A minibinder against a Micrococcales response regulatory domain

We begin with a minibinder of 74 residues that lays two helices against its target, a response regulatory domain-containing protein from Micrococcales.

Here is the target, possibly a single domain of the full protein: MTSARTAVIIEDDQDIRELLTIILGQSGYEVHAAETGMAGVDAVRLHRPALVTVDVGLPDMDGFEVTERIRPLCQSHIIMLTARSGEMDTVTGLEAGADEYLTKPFRAHELRARVEALAAREVPEDA

And here is the starting binder: NLNRPLNIPQLIAEVRVFKRLVEEVRRQLQIHERAAGGRPLSYFGRKFARLLARLIEQEAHYRRRLADAEAAAA

Here is the predicted structure of the unmutated complex.
């Protein structure tokens, strides 16, 4: 069985979007990027992705609100990315529905490993 | 937008972001260069190289703006 995995990246910074696109492309994802929180919600609704990355600092809304909005739309694995580090931000992200929370800058291999481990689990061991 | 108005703390933050991105993408490019062993870079290696060049330019841009803003505030 072979199928393309779909990911949505919600990130307003062009360079970070491209970096994430390269990393997820290396892991076999078909990537759709959104530059705003609202565009991101629309992309998740449309594409029903297996993976979503959500930056906390978006121009129209914060990423926690985006995560709260997309959580009921999909069973995607949601990774939040932030420049902030702090126990309160981590708790807030998990309460919004995120599955993981990474502080920028992250090392590419850390993100890749998490994404590839997820892909291994999403392929059902059942039949 | 490279030219949008930013105050000094915002410029410091931008410099920090791009400095860290340059460091990470340079690391990724080096991995691909070593894997290529003198052969042409792979598809993803070439994408990292193009991204690195743009990030270096962005870091330099924000460093210049920060220096100008600091001089104006002195």
């Amino acid at each position: 069985m072979t199928s393309a995995r779909t990911a949505v990246i919600i990130e307003d910074d062009q360079d970070i979007r491209e970096l994430l696109t390269i990393i997820l492309g290396q892991s076999g994802y078909e990537v759709h990027a959104a530059e705003t929180g609202m565009a991101g919600v629309d992309a998740v609704r449309l594409h029903r992705p297996a993976l979503v990355t959500v930056d906390v600092g978006l121009p129209d809304m914060d990423g926690f609100e985006v995560t709260e909005r997309i959580r009921p739309l999909c069973q995607s694995h949601i990774i939040m990315l932030t420049a902030r580090s702090g126990e309160m931000d981590t708790v807030t992200g998990l309460e919004a529905g995120a599955d993981e929370y990474l502080t920028k800058p992250f090392r590419a291999h850390e993100l890749r490993a998490r994404v590839e481990a997820l892909a291994a689990r999403e392929v059902p061991e059942d039949a | 937008n490279l030219n949008r108005p930013l105050n000094i703390p915002q410029l410091i933050a931008e410099v920090r972001v791009f400095k860290r991105l340059v460091e990470e993408v340079r690391r990724q490019l080096q991995i691909h260069e070593r894997a290529a062993g003198g052969r042409p870079l792979s598809y993803f290696g070439r994408k990292f190289a193009r991204l690195l060049a743009r990030l270096i330019e962005q870091e330099a841009h924000y460093r210049r703006r920060l220096a100008d803003a600091e001089a104006a505030a002195a």

The binder's first helix runs past the target's loop at Pro105 and Arg107, reaches Ala108 and Arg112 just beyond it, and also touches Ile16 and Leu19. Its second helix follows a target helix from the acidic Asp15 and Glu18, over the hydrophobic Leu19 and Ile22, to Gly25 and Gln26. All the structures and binding effects I describe are computed, and none is measured. Every replacement is in the binder, and each step starts from the best design so far and is judged against it.

Step 1. Take Gln28→His + Arg54→Val. Gln28, on the first helix, touches the target's Ala108 and hydrogen-bonds to Arg112, while Arg54, on the second, forms salt bridges with the target's Asp15 and Glu18. The pair makes predicted binding weaker, so we keep the starting design. The variant cannot be placed reliably on the target. Valine cannot form salt bridges, which may explain the loss, but the histidine could contribute too.

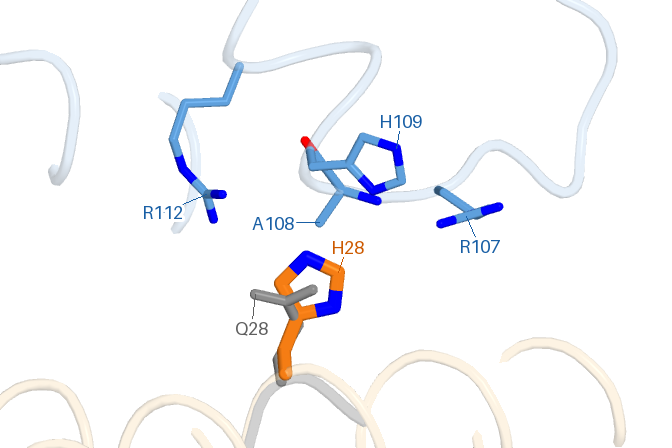
Gln28→His is overlaid on the earlier pose, with the old side chain gray, the new one orange, and target residues including Ala108 and Arg112 blue. Only one of the repeated predictions is pictured each time, with dashes for its possible hydrogen bonds; the description keeps to bonds found in a majority of the models.

Step 2. Now consider Val25→Ile + Arg54→Tyr. Val25, on the first helix, rests against the target's Leu19, and Arg54 pairs with its Asp15 and Glu18. The double replacement compromises predicted affinity and is dropped. No trustworthy arrangement emerges. Removing a positive charge beside an acidic patch is a plausible cause, though isoleucine's extra bulk may also matter.

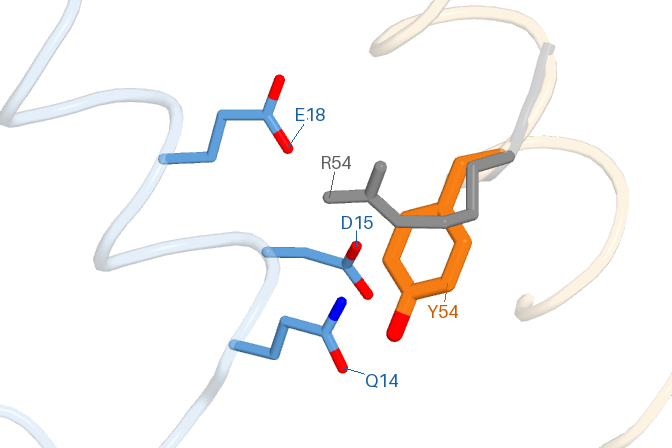
Arg54→Tyr is overlaid on the earlier pose beside the target's Gln14, Asp15 and Glu18.

Step 3. Leu51→Phe changes a second-helix residue that lies against the target's Asp15, Glu18 and Leu19. My expectation from the modelling is that it weakens binding, so leucine stays. Where the ring would settle is uncertain. Both side chains are hydrophobic, which suggests that the difficulty is one of size or shape.

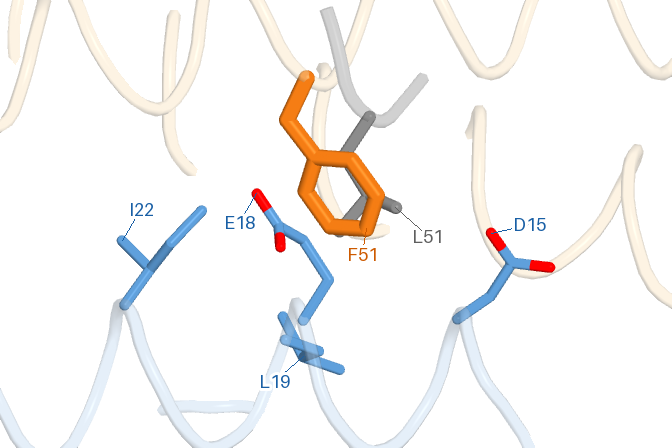
Leu51→Phe appears with the target's Asp15, Glu18, Leu19 and Ile22.

Step 4. One turn away is Phe48→Asp, where the original ring covers the target's Ile22 and Gln26. This makes computed binding weaker, and we retain phenylalanine. The complex is too uncertain to read contacts from, but a short, charged side chain is presumably a poor partner for isoleucine, since burying a carboxylate means stripping away its water.

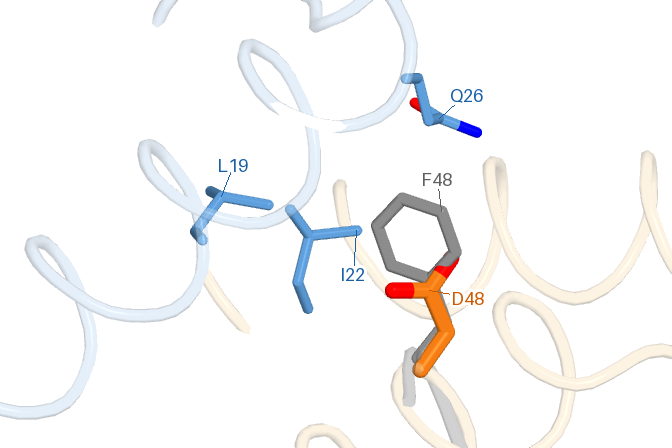
Phe48→Asp is overlaid on the earlier pose near the target's Leu19, Ile22 and Gln26.

Step 5. Phe44→Tyr adds a hydroxyl to a second-helix ring that sits on the target's Gly25 and Gln26. The replacement spares predicted affinity, leaving it about the same, and is not carried forward. Tyrosine keeps those contacts, reaches the target's Ile22 and hydrogen-bonds to the backbone of Gly25. The additions bring no clear gain, perhaps because the new bond merely replaces one to water.

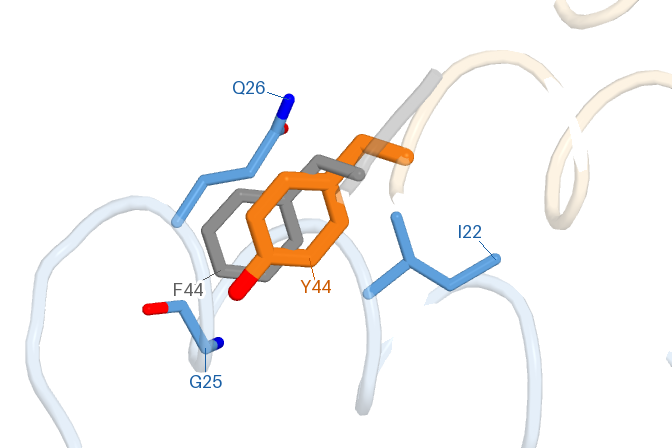
Phe44→Tyr is shown with the target's Ile22, Gly25 and Gln26.

Step 6. We turn to Glu24→Asp + Lys47→Asn. Glu24, on the first helix, lies against the target's Arg107 and Ala108 and hydrogen-bonds to the Ala108 backbone. Lys47, on the second, leans on the target's Ile22. I read the prediction as weaker binding, so neither replacement stays. The binder's position is left unresolved. Both side chains become shorter, and either might fall short of its partner.

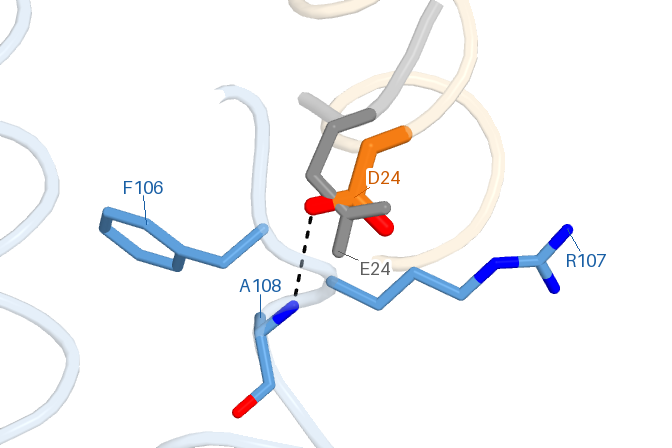
Glu24→Asp appears beside the target's Phe106, Arg107 and Ala108.

Step 7. Phe48→Tyr + Leu51→Tyr alters neighbours on the second helix. Phe48 meets the target's Ile22 and Gln26, and Leu51 meets its Asp15, Glu18 and Leu19. Together they make modelled binding weaker, and we set them aside. There is no dependable structure to inspect. An awkward ring at position 51 would agree with step 3, but I cannot separate that from the new hydroxyl at 48.

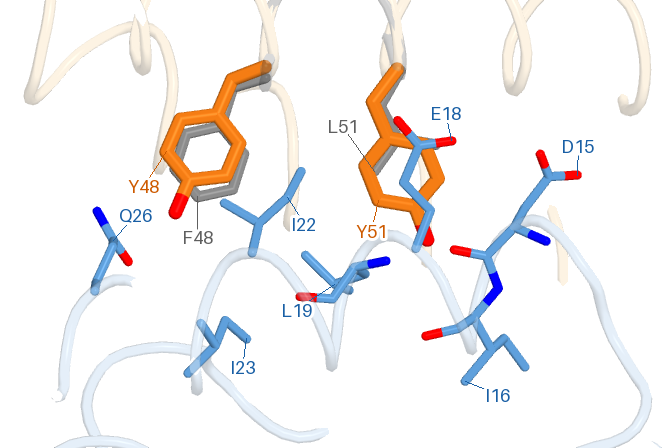
Phe48→Tyr + Leu51→Tyr is overlaid on the earlier pose, with target residues including Asp15, Leu19, Ile22 and Gln26.

Step 8. In Leu55→Asn, the original second-helix leucine touches the target's Asp15. The replacement compromises computed affinity and is discarded. Its new contacts cannot be assigned with confidence. Although the target partner is charged, leucine may supply useful packing here, and asparagine is also less inclined to form a helix.

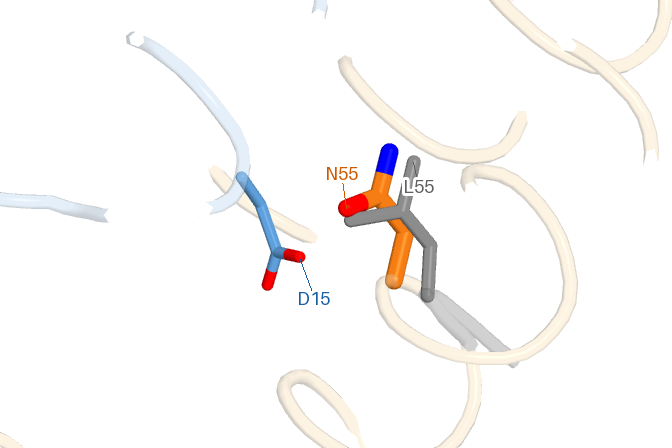
Leu55→Asn is drawn with the target's Asp15.

Step 9. Phe44→Ser returns us to the ring over the target's Gly25 and Gln26. Going by the calculation, I expect it to weaken binding, so Phe44 remains. The variant finds no well-defined seat on the target. Since tyrosine is tolerated, a hydroxyl as such is unlikely to be the trouble, and I suspect the loss of nonpolar surface.

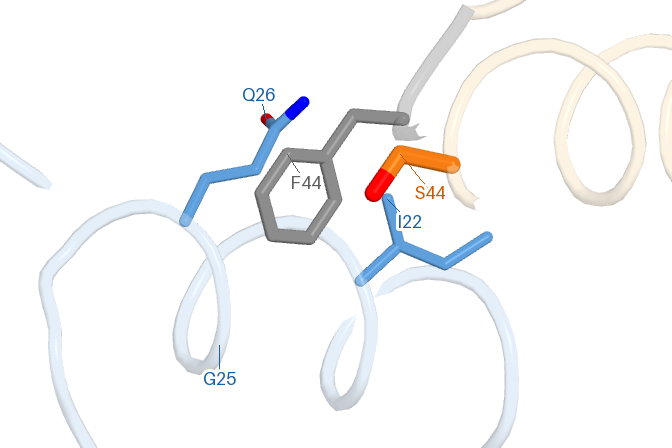
Phe44→Ser appears with the target's Ile22, Gly25 and Gln26.

Step 10. Glu24→Trp puts a large aromatic group where glutamate touches the target's Arg107 and bonds to the backbone of Ala108. It makes predicted binding weaker, and we keep glutamate. The geometry is uncertain, but tryptophan's side chain cannot accept a hydrogen bond as a carboxylate does, and it may also crowd the loop.

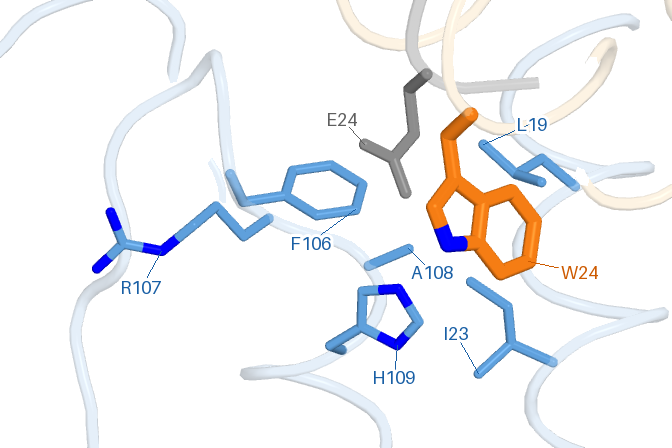
Glu24→Trp is shown among target residues including Leu19, Phe106, Arg107 and Ala108.

Step 11. Phe44→Leu exchanges the ring on the target's Gly25 and Gln26 for a branched side chain. This replacement leaves modelled affinity about level, so the best design so far is unchanged. Leucine rests on the target's Ile22 instead. Elsewhere, the binder's Arg4 gains a salt bridge to the target's Asp12, and its Val17 and Phe18 meet the target's Ala83 and Asp13, respectively. Meanwhile Phe48 lets go of the target's Gln26, and Leu51 of its Glu18. These gains and losses may simply cancel.

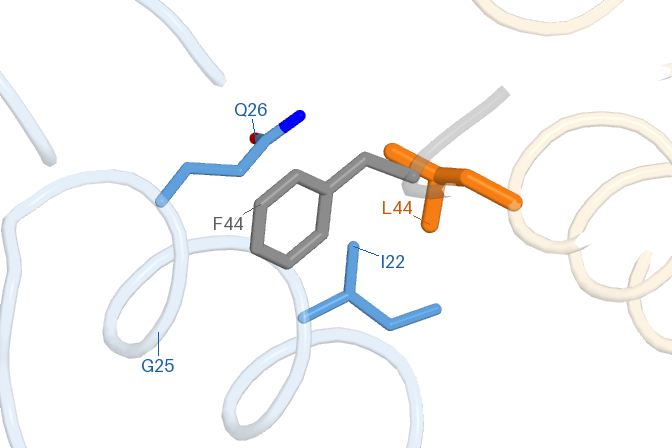
Phe44→Leu is drawn beside the target's Ile22, Gly25 and Gln26.

Step 12. Next comes Arg27→Gln + Leu51→Ile. Arg27, on the first helix, sits near the target's similarly charged Arg107, and Leu51 contacts the target's Asp15, Glu18 and Leu19. My reading is that the pair weakens predicted binding, and it goes no further. We get no reliable view of the interface. Removing a repulsion ought to help, so I suspect isoleucine's different branching, though neither replacement is tested alone.

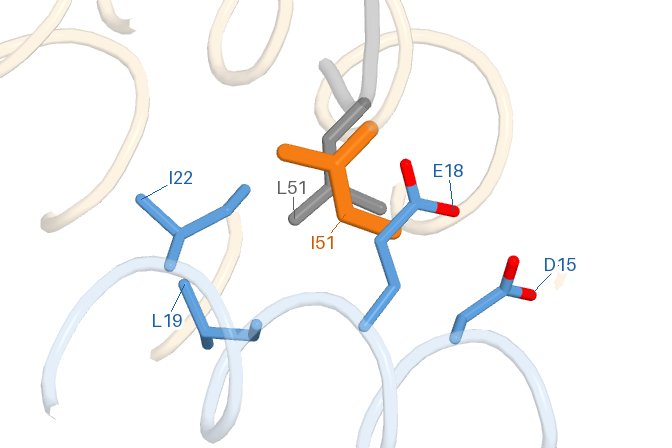
Leu51→Ile appears with the target's Asp15, Glu18, Leu19 and Ile22.

Step 13. Glu24→Gln + Phe44→Gln puts an amide on each helix. Glu24 meets the target's Arg107 and Ala108, and Phe44 its Gly25 and Gln26. The combination makes computed binding weaker and is not kept. How this variant docks is unclear. Losing the charge at 24, the hydrophobic surface at 44, or both could account for the result.

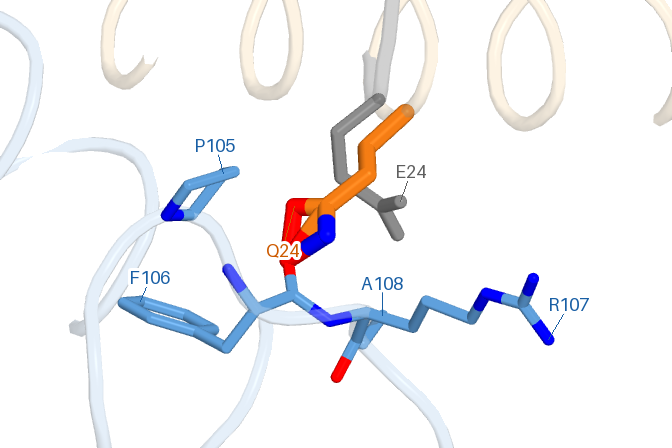
Glu24→Gln is shown with the target's Pro105, Phe106, Arg107 and Ala108.

Step 14. With Gln58→Trp we move along the second helix to a glutamine that hydrogen-bonds to the target's Asp15. The replacement compromises predicted affinity, so we still hold the starting design. No convincing placement is found. A bulky, mostly nonpolar ring probably suits this acidic patch less well than a flexible polar side chain.

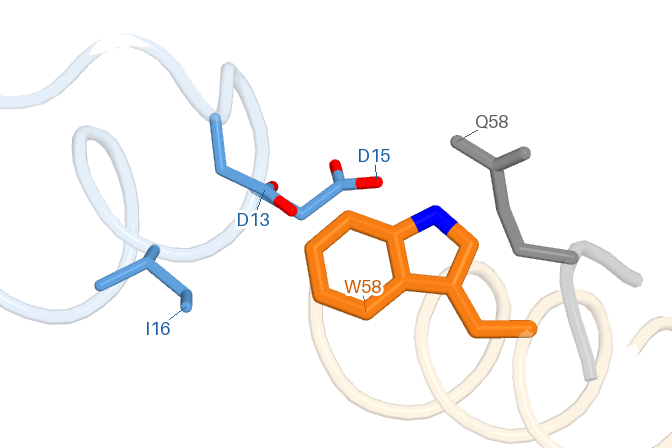
Gln58→Trp appears near the target's Asp13, Asp15 and Ile16.

Step 15. Now take Arg16→Glu + Gln58→Arg. The binder's Arg16, on the first helix, has no lasting contact with the target, while Gln58 bonds to the target's Asp15. From the modelling, I expect the pair to strengthen binding greatly, and it becomes the best design so far. Arg58 forms salt bridges with the target's Asp13 and Asp15, and the binder's Arg54 gains packing against Asp15. Glu16 finds no regular partner on the target either. Charge pairing at 58 is the likeliest explanation, but an indirect contribution from Glu16 cannot be excluded, and both are carried forward.

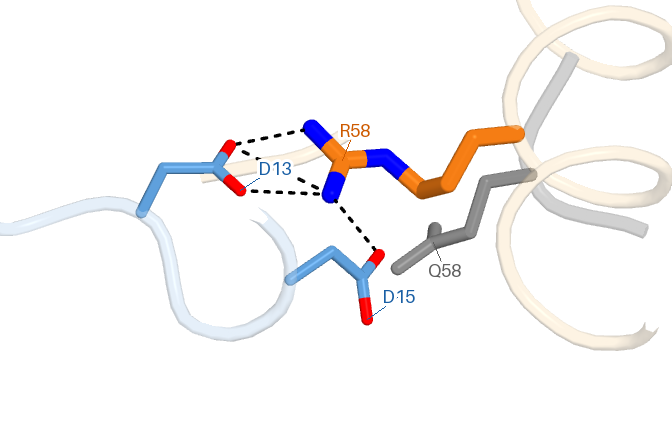
Gln58→Arg is drawn with the target's Asp13 and Asp15.

Step 16. Val17→Phe enlarges a first-helix residue that makes no consistent contact with the target. It makes predicted binding much stronger, and we keep it. The ring settles against the target's Ile16, Lys104 and Pro105, while the binder's Leu21 gives up its contact with Ile16. Phenylalanine probably fills space between the target's helix and loop that valine is too small to reach.

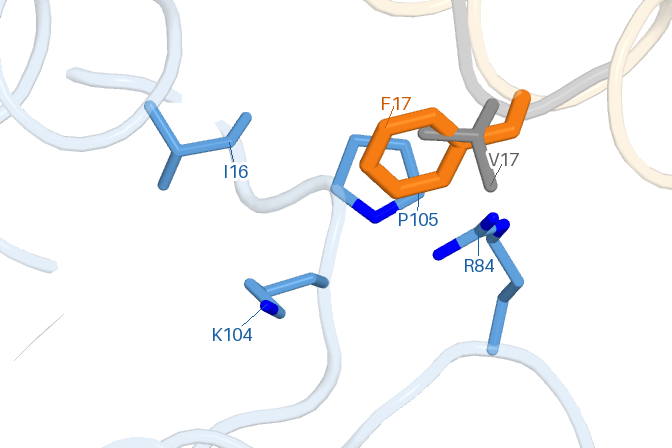
Val17→Phe appears with the target's Ile16, Arg84, Lys104 and Pro105.

The best design overall therefore carries Arg16→Glu + Val17→Phe + Gln58→Arg. It is predicted to bind far better than the starting design, and its interface is modelled with confidence.

Here is its sequence: NLNRPLNIPQLIAEVEFFKRLVEEVRRQLQIHERAAGGRPLSYFGRKFARLLARLIEREAHYRRRLADAEAAAA

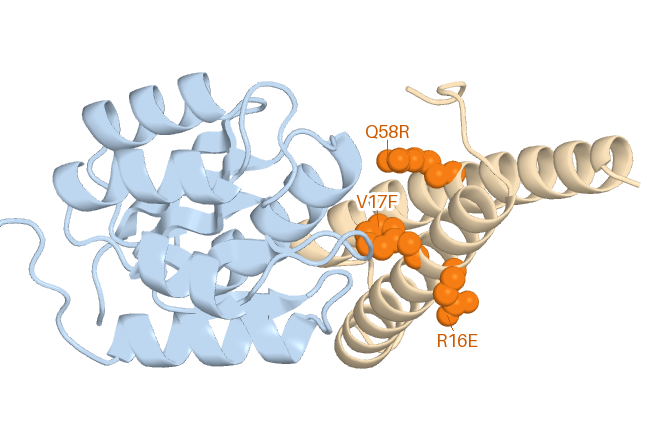
The whole final complex has the target in pale blue and the binder in pale orange, with the binder's Glu16, Phe17 and Arg58 side chains as orange spheres.

So what does this target want from a binder? The predictions favor positive charge facing its acidic patch. In the final model, the binder's Arg58 pairs with the target's Asp13 and Asp15, Arg54 with Asp15, and Lys47 with Glu18. They also favor a large hydrophobic side chain at binder position 17, against the target's Ile16, Lys104 and Pro105. Phenylalanine there is the only gain traced to a single replacement, since Arg58 arrives together with Glu16.

Along the binder's second helix, the predictions favor leucine at 51 and 55, phenylalanine at 48, and a sizeable, largely nonpolar side chain at 44, where phenylalanine, tyrosine and leucine fare similarly. On the first helix, they favor keeping Glu24 by the target's Ala108 backbone and, less certainly, Gln28 by its Arg112. They argue against small polar or acidic residues at 44, 48 and 55, aromatic rings at 51, and tryptophan at 24 or 58. Giving up Arg54 also looks unfavorable, although that evidence comes only from paired replacements.